# Nanobody substitutions against a DUF6894 domain-containing protein

An arginine projects from one helix of the binding site, a positive charge close to a leucine and to a surface rich in acidic side chains. The site belongs to a DUF6894 domain-containing protein from Pseudomonadota, and the binder is a nanobody (VHH). All structures and outcomes here are computed, and none is confirmed by experiment.

Target sequence, possibly one domain of the protein: MPLYFFDIYNDETTEDDNGIELADSEAALKRARAEAQNLAAESIREHGHLILDHRIVVRDGNGATIGEVRFDEAVEVRQSGGKSEPRRS

Starting nanobody: QVQLVESGGGSVQAGGSLRLSCAASGSIYIPYLMGWYRQAPGKQRELVAAIYSRGSTFYADFVKGRFTISRDNAKNTVYLQMNSLKPEDTAVYYCKAEELGYGYGEPDEEYWGQGTQVTVSS

Modelled complex:
């Protein structure tokens, strides 16, 4: 299985030196999104903030960046009425 | 409910280029993640590229810089520019749109197009 690396750019930079074997790039994308959601929730819980341009960057086994996910792309922040029309009464 | 309309497929010689488009109707909202998958005969459907609503991209390993995904949020349309095409790229290409999922990465809803054929001849 291919090896993928997940670097975290939050208040610090945490480079992934070990990597993880995953079935393919889609598995890597899903893992990056889930980890970004988890880190965003932790940031809120531990520090009372969410810094939206924190991100996870995914590299393949050759060191090439294949994608990234920002915390503002892993969670949604919106005002009331953002996604759907208000219900009529 | 989102309907996806794909276009731009066809036949091309190896080394050629094609541009796929996928327009999403039902424009009350912008899907968080849009992307392209492909399925060749006898193979499982696989991710080609994905793009988040704010523009961050993700590419399958086999793309190797040959394909570029982009989106136009005003038109709710995603594009796949495919360059340096190889016979191995022959497949049905499917557009997918999904809304941001419940907190473990599962989408609340996902939508698929009917697919467009890409054939690359030697």
């Amino acid at each position: 299985m291919p090896l993928y690396f997940f670097d975290i750019y939050n208040d610090e930079t945490t480079e992934d030196d070990n990597g993880i074997e995953l079935a393919d790039s889609e598995a890597a994308l899903k893992r990056a999104r889930a980890e970004a959601q988890n880190l965003a929730a932790e940031s809120i819980r531990e520090h009372g903030h969410l810094i939206l341009d924190h991100r996870i960057v995914v590299r393949d086994g050759n060191g090439a960046t294949i994608g990234e996910v920002r915390f503002d792309e892993a969670v949604e922040v919106r005002q009331s009425g953002g996604k759907s029309e208000p219900r009529r009464s | 409910q989102v309907q996806l309309v794909e276009s731009g497929g066809g036949s091309v010689q190896a080394g050629g280029s094609l541009r796929l488009s996928c327009a999403a109707s039902g424009s009350i909202y912008i899907p968080y993640l849009m992307g392209w998958y492909r399925q060749a005969p006898g193979k499982q459907r696989e991710l080609v590229a994905a793009i988040y609503s704010r523009g961050s991209t993700f590419y399958a390993d086999f793309v190797k810089g040959r394909f570029t995904i982009s989106r136009d949020n005003a038109k709710n349309t995603v594009y796949l520019q495919m360059n340096s095409l190889k016979p191995e790229d022959t497949a049905v290409y499917y557009c997918k749109a999904e809304e941001l999922g419940y907190g473990y990465g599962e989408p609340d809803e996902e939508y698929w197009g009917q697919g467009t054929q890409v054939t690359v001849s030697s």

Numbering runs sequentially along each chain rather than by an antibody scheme. Each step modifies the template, meaning the best design so far, and is compared with it.

## Step 1: G55P, S56V and Y59L

Together, these CDR2 substitutions are predicted to impair binding severely, and the variant cannot be placed reliably. In the template, binder Gly55 and Ser56 hydrogen-bond through their backbones to target Glu73, Ser56 also bonds to target Glu68, and Tyr59 pairs backbones with target Ile66. Proline lacks an amide hydrogen and valine a hydroxyl, so either could disrupt this network. The template stays.

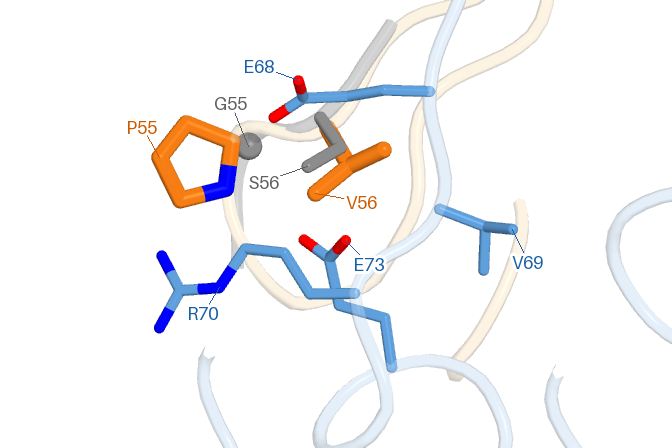
S56V and G55P laid onto the earlier pose near target Glu68 and Glu73, with old side chains gray, new ones orange and target residues blue. These views use one predicted model apiece and draw its polar contacts as dashes; the text follows the consensus of the predictions, so the two can differ.

## Step 2: F58K

Predicted affinity is much lower with F58K, and no dependable pose emerges. Binder Phe58 in CDR2 lies between a helix and strands of the target, against Ser25, Ala28, Leu29, Val58, Ile66 and Gly67. Lysine probably fails to fill this largely nonpolar pocket while bringing a charge into it. Phe58 is kept.

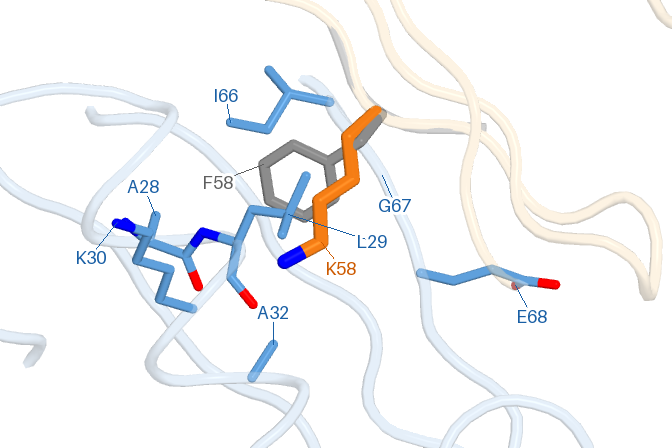
F58K laid onto the earlier pose beside target Ala28, Leu29 and Ile66.

## Step 3: A50M

The calculation strongly disfavors A50M, leaving the binding mode uncertain. Binder Ala50 in CDR2 only grazes target Leu29. That light contact may reflect a tight space with no room for methionine, and alanine remains.

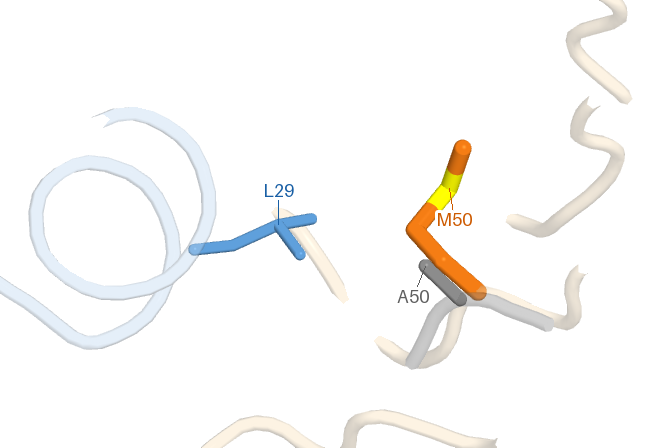
A50M beside target Leu29.

## Step 4: L33N

L33N is expected to reduce affinity sharply and yields no trustworthy complex. Binder Leu33 in CDR1 makes only slight contact with target Leu29 and Arg33, which does little to explain the loss. A nonpolar side chain here may support the neighboring binder loops. The template is unchanged.

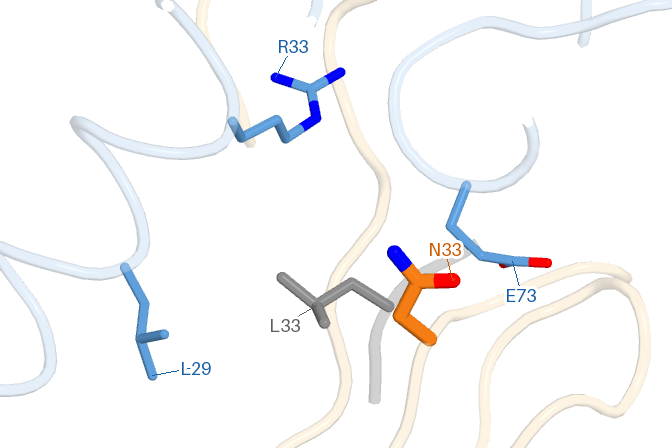
L33N near target Leu29, Arg33 and Glu73.

## Step 5: A50L

With A50L, predicted affinity is far lower and the pose is unresolved. Leucine, like methionine, is hydrophobic enough to suit target Leu29, so size is the likelier problem at binder position 50. Alanine stays.

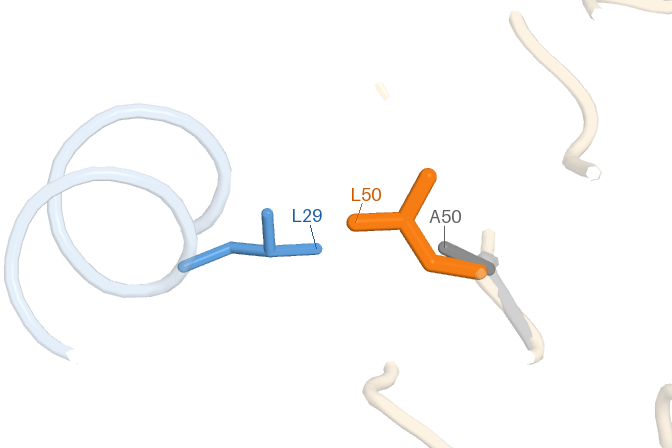
A50L laid onto the earlier pose next to target Leu29.

## Step 6: Y52F

Y52F is predicted to improve binding. Binder Tyr52 in CDR2 rests against target Val69 and Glu73, and phenylalanine keeps those contacts while adding Leu29 and Arg33. Removing the hydroxyl plausibly lets the ring settle more fully against the helix. This variant becomes the template.

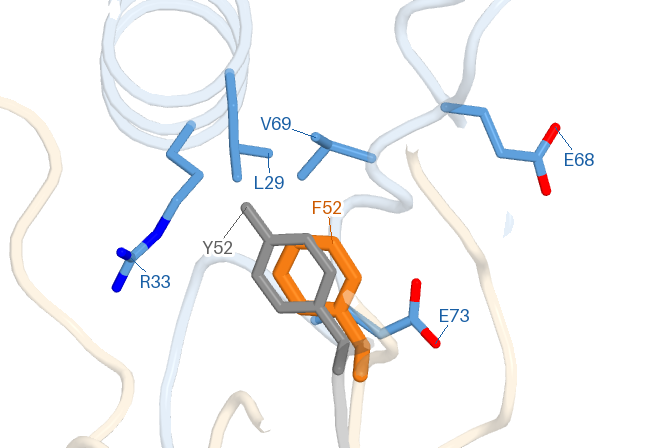
Y52F among target Leu29, Arg33, Val69 and Glu73.

## Step 7: F58H, Y102P and G103P

This combination is heavily disfavored by the calculation and has no reliable placement. Histidine puts a smaller, more polar ring in the pocket that binder Phe58 fills. In CDR3, the prolines constrain a loop where Tyr102 brushes target Gln37 and the Gly103 backbone hydrogen-bonds to it. Either region could be responsible, and the template stands.

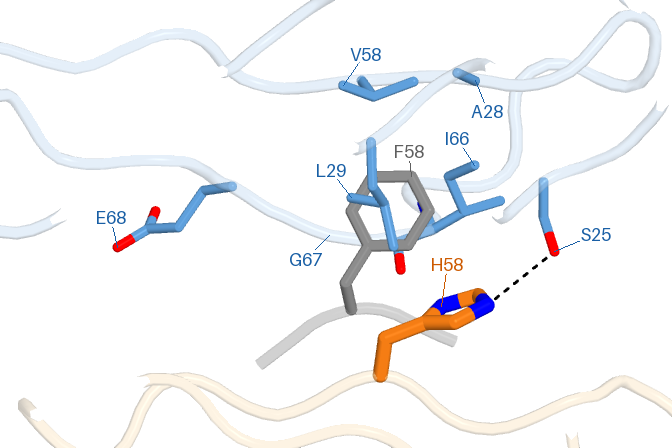
F58H among target Ala28, Leu29, Val58 and Ile66.

## Step 8: R54T, S56A and L100F

Predicted affinity falls steeply with these substitutions, and the model finds no convincing arrangement. Threonine cannot reproduce binder Arg54's salt bridge with target Asp72, and alanine removes the Ser56 hydroxyl beside target Glu68 and Glu73. Phenylalanine adds bulk in CDR3, where Leu100 lightly meets target Arg33 and the stretch from Glu73 to Glu76. The effects cannot be separated, and none is carried forward.

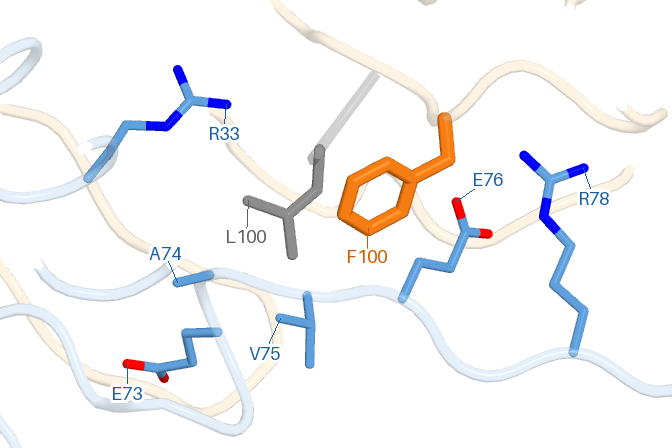
L100F laid onto the earlier pose near target Arg33, Ala74 and Glu76.

## Step 9: S27G, S56Q and E98S

These substitutions are expected to reduce affinity greatly, with no settled pose. Binder Ser27 in CDR1 has only marginal contact with target Arg87. Glutamine may be too long to reproduce the hydrogen bonds of Ser56, while E98S removes the CDR3 charge that pairs with target Arg33. Those two seem the likelier causes, though neither is isolated. The template is retained.

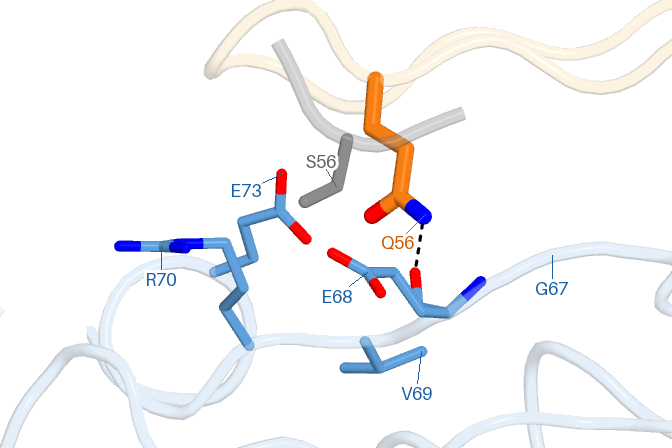
S56Q near target Glu68, Arg70 and Glu73.

## Step 10: Y102E

Y102E leaves predicted affinity about the same. Binder residue 102 trades a faint contact with target Gln37 for a faint one with Arg78, and binder Gly103 loses its hydrogen bond to Gln37. The new charge forms no salt bridge, and the template keeps tyrosine.

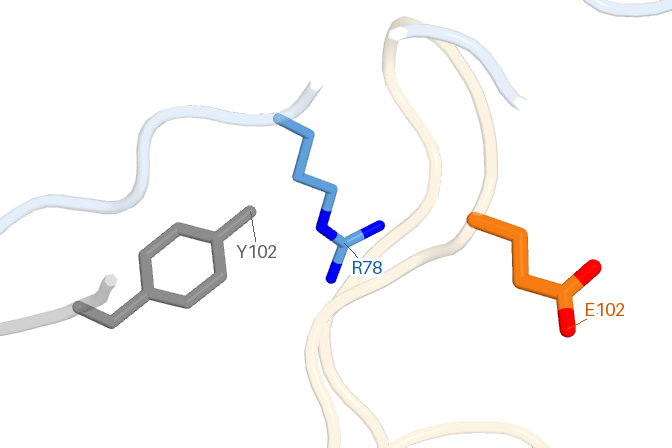
Y102E near target Arg78, with the old binder laid onto the new pose.

## Step 11: L100R and Y102E

Predicted affinity is higher with this pair. Where binder Leu100 made only light contacts, Arg100 hydrogen-bonds to the backbone of target Ala74 and lies along Glu76, despite approaching the like charge of Arg33. Binder Glu102 now forms a salt bridge with target Arg78, and Tyr32 gains a hydrogen bond to target Arg33. Binder Gly55, Gly103 and Tyr104 lose contacts with target Glu73, Gln37 and Ala34, respectively.

Since Y102E alone is neutral, the gain appears to need Arg100, either by itself or in cooperation with Glu102. Both enter the template.

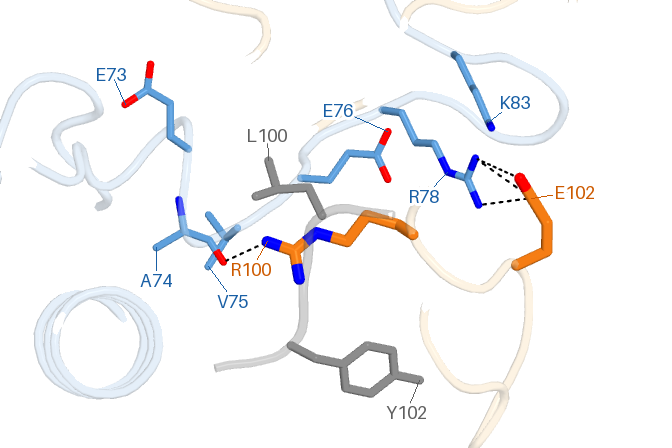
L100R and Y102E near target Ala74, Glu76 and Arg78, with the old binder laid onto the new pose.

## Step 12: L33D, S56I and Y59D

The calculation disfavors this set by a wide margin and gives no credible pose. Binder Leu33, in light contact with target Arg33, again becomes polar, and isoleucine removes the Ser56 hydroxyl beside target Glu68 and Glu73. Tyr59 bonds to target Ile66 through its backbone, so any harm from aspartate there may be indirect. No single cause is established, and the template holds.

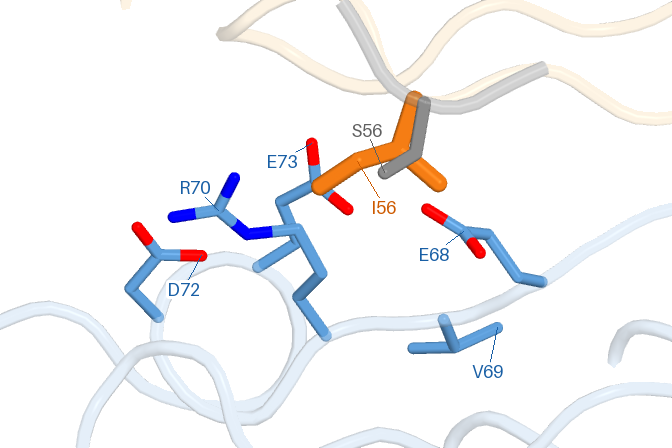
S56I laid onto the earlier pose near target Glu68 and Glu73.

## Step 13: Y32I, S53K and E106D

This trio is expected to enhance affinity. Binder Ser53 in CDR2 has no steady partner, whereas Lys53 forms a salt bridge with target Glu76. In CDR1, Ile32 gives up tyrosine's hydrogen bonds to target Arg33 and the Glu73 backbone, keeping only a glancing contact with Arg33. Residue 106 in CDR3 makes no lasting target contact in either form.

Binder Arg100 also gains a salt bridge with target Glu76, and the Arg54 and Gly55 backbones bond to target Glu73. Better charge pairing is a plausible explanation, although no substitution is tested alone. All three join the template.

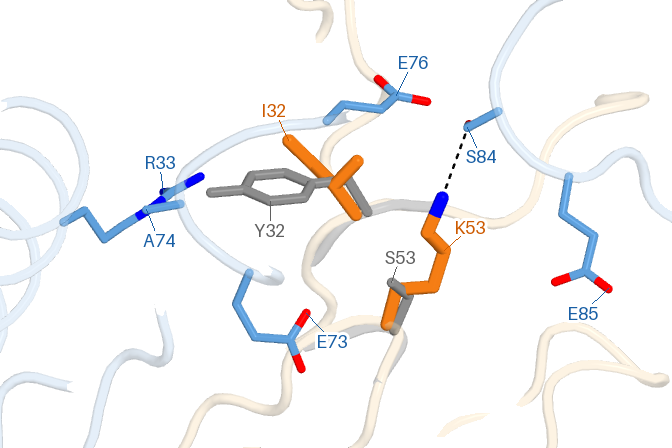
Y32I and S53K near target Arg33, Glu73 and Glu76.

## Step 14: Y29V, E98L and R100E

Predicted affinity is lower with these substitutions. Binder Val29 in CDR1 loses tyrosine's light contacts with the target loop from Ser84 to Arg87, and Leu98 gives up the salt bridge with target Arg33. Glu100 pairs with target Arg78 but places a negative charge beside Glu76, the former partner of Arg100.

Binder Asp108 and Arg54 form new salt bridges with target Arg33 and Glu76, respectively, and Ile32 meets Glu76, while Ser56 loses its bond to target Glu68. This rearrangement apparently compensates only in part, so the template stays.

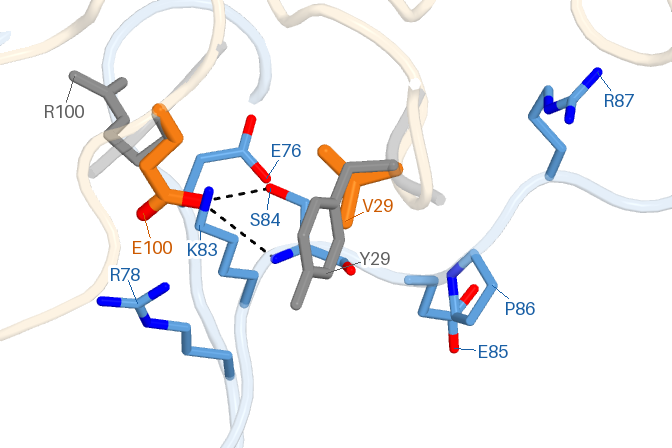
R100E and Y29V with target Glu76, Arg78 and the loop from Ser84 to Arg87.

## Step 15: F52Y and F58Y

The two tyrosines are predicted to impair binding substantially. Both binder rings keep their neighbors, with Tyr52 adding a hydrogen bond to target Arg33 and Tyr58 bonding to the backbone of target Ser25 and Leu29. Binder Arg100 again approaches the like charge of target Arg33.

The contacts hardly explain so large a loss. Burying hydroxyls may cost more than the new bonds return, consistent with Step 6, but the effect of F58Y alone is unknown. Both phenylalanines remain.

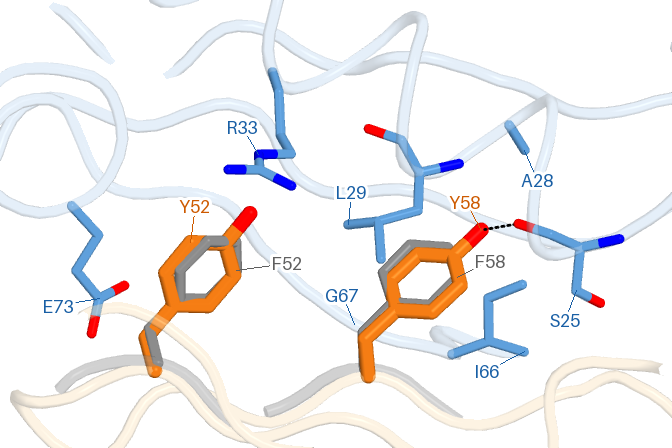
F58Y and F52Y near target Ser25, Leu29, Arg33 and Ile66.

## Step 16: S27V and F52I

This pair is strongly disfavored by the calculation, and its pose is indeterminate. Binder Ser27 now hydrogen-bonds to target Arg87 through its backbone, which valine could in principle preserve. Branched isoleucine may fail to span target Leu29, Arg33, Val69 and Glu73 as the Phe52 ring does, though the blame cannot be assigned. The template is unchanged.

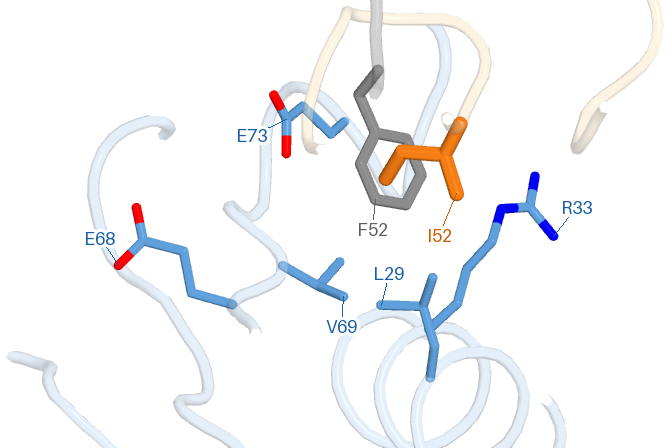
F52I among target Leu29, Arg33, Val69 and Glu73.

## The final design and what the target wants

The best design is the template from Step 13, carrying Y32I, Y52F, S53K, L100R, Y102E and E106D. Its interface is modelled with confidence, and its predicted affinity is much higher than that of the starting nanobody.

Final sequence: QVQLVESGGGSVQAGGSLRLSCAASGSIYIPILMGWYRQAPGKQRELVAAIFKRGSTFYADFVKGRFTISRDNAKNTVYLQMNSLKPEDTAVYYCKAEERGEGYGDPDEEYWGQGTQVTVSS

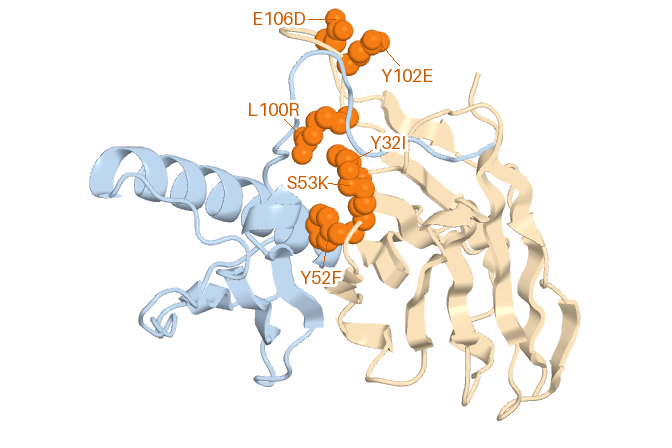
The final complex, with the target pale blue, the binder pale orange and side chains that differ from the start as orange spheres.

The predictions favor an interface centered on CDR2, with phenylalanine at binder positions 52 and 58 covering the nonpolar surface around target Leu29, Val69 and Ile66. Alongside them, they favor a small Ala50 and a nonpolar Leu33. Binder Thr57 and Tyr59 pair backbones with target Glu68 and Ile66, while Arg54, Gly55 and Ser56 hydrogen-bond to the patch formed by target Glu68, Asp72 and Glu73. Every variant replacing Ser56 is strongly disfavored, though always with other substitutions present.

Around this core, the predictions favor complementary charges: binder Lys53 and Arg100 toward target Glu76, and binder Glu98 toward target Arg33. Glu102 is less clearly needed, since its final hydrogen bond to target Arg78 uses the backbone. In the framework, Tyr37 and Leu47 meet target Glu26, and Asp61 bonds to target Tyr4 and Ser25, all untested by substitution.

The calculations argue most directly against bulk at binder position 50, lysine at 58, asparagine at 33 and a hydroxyl on the ring at 52. Combined substitutions also suggest caution with prolines in the contacting loops and with an acid at position 100, facing target Glu76.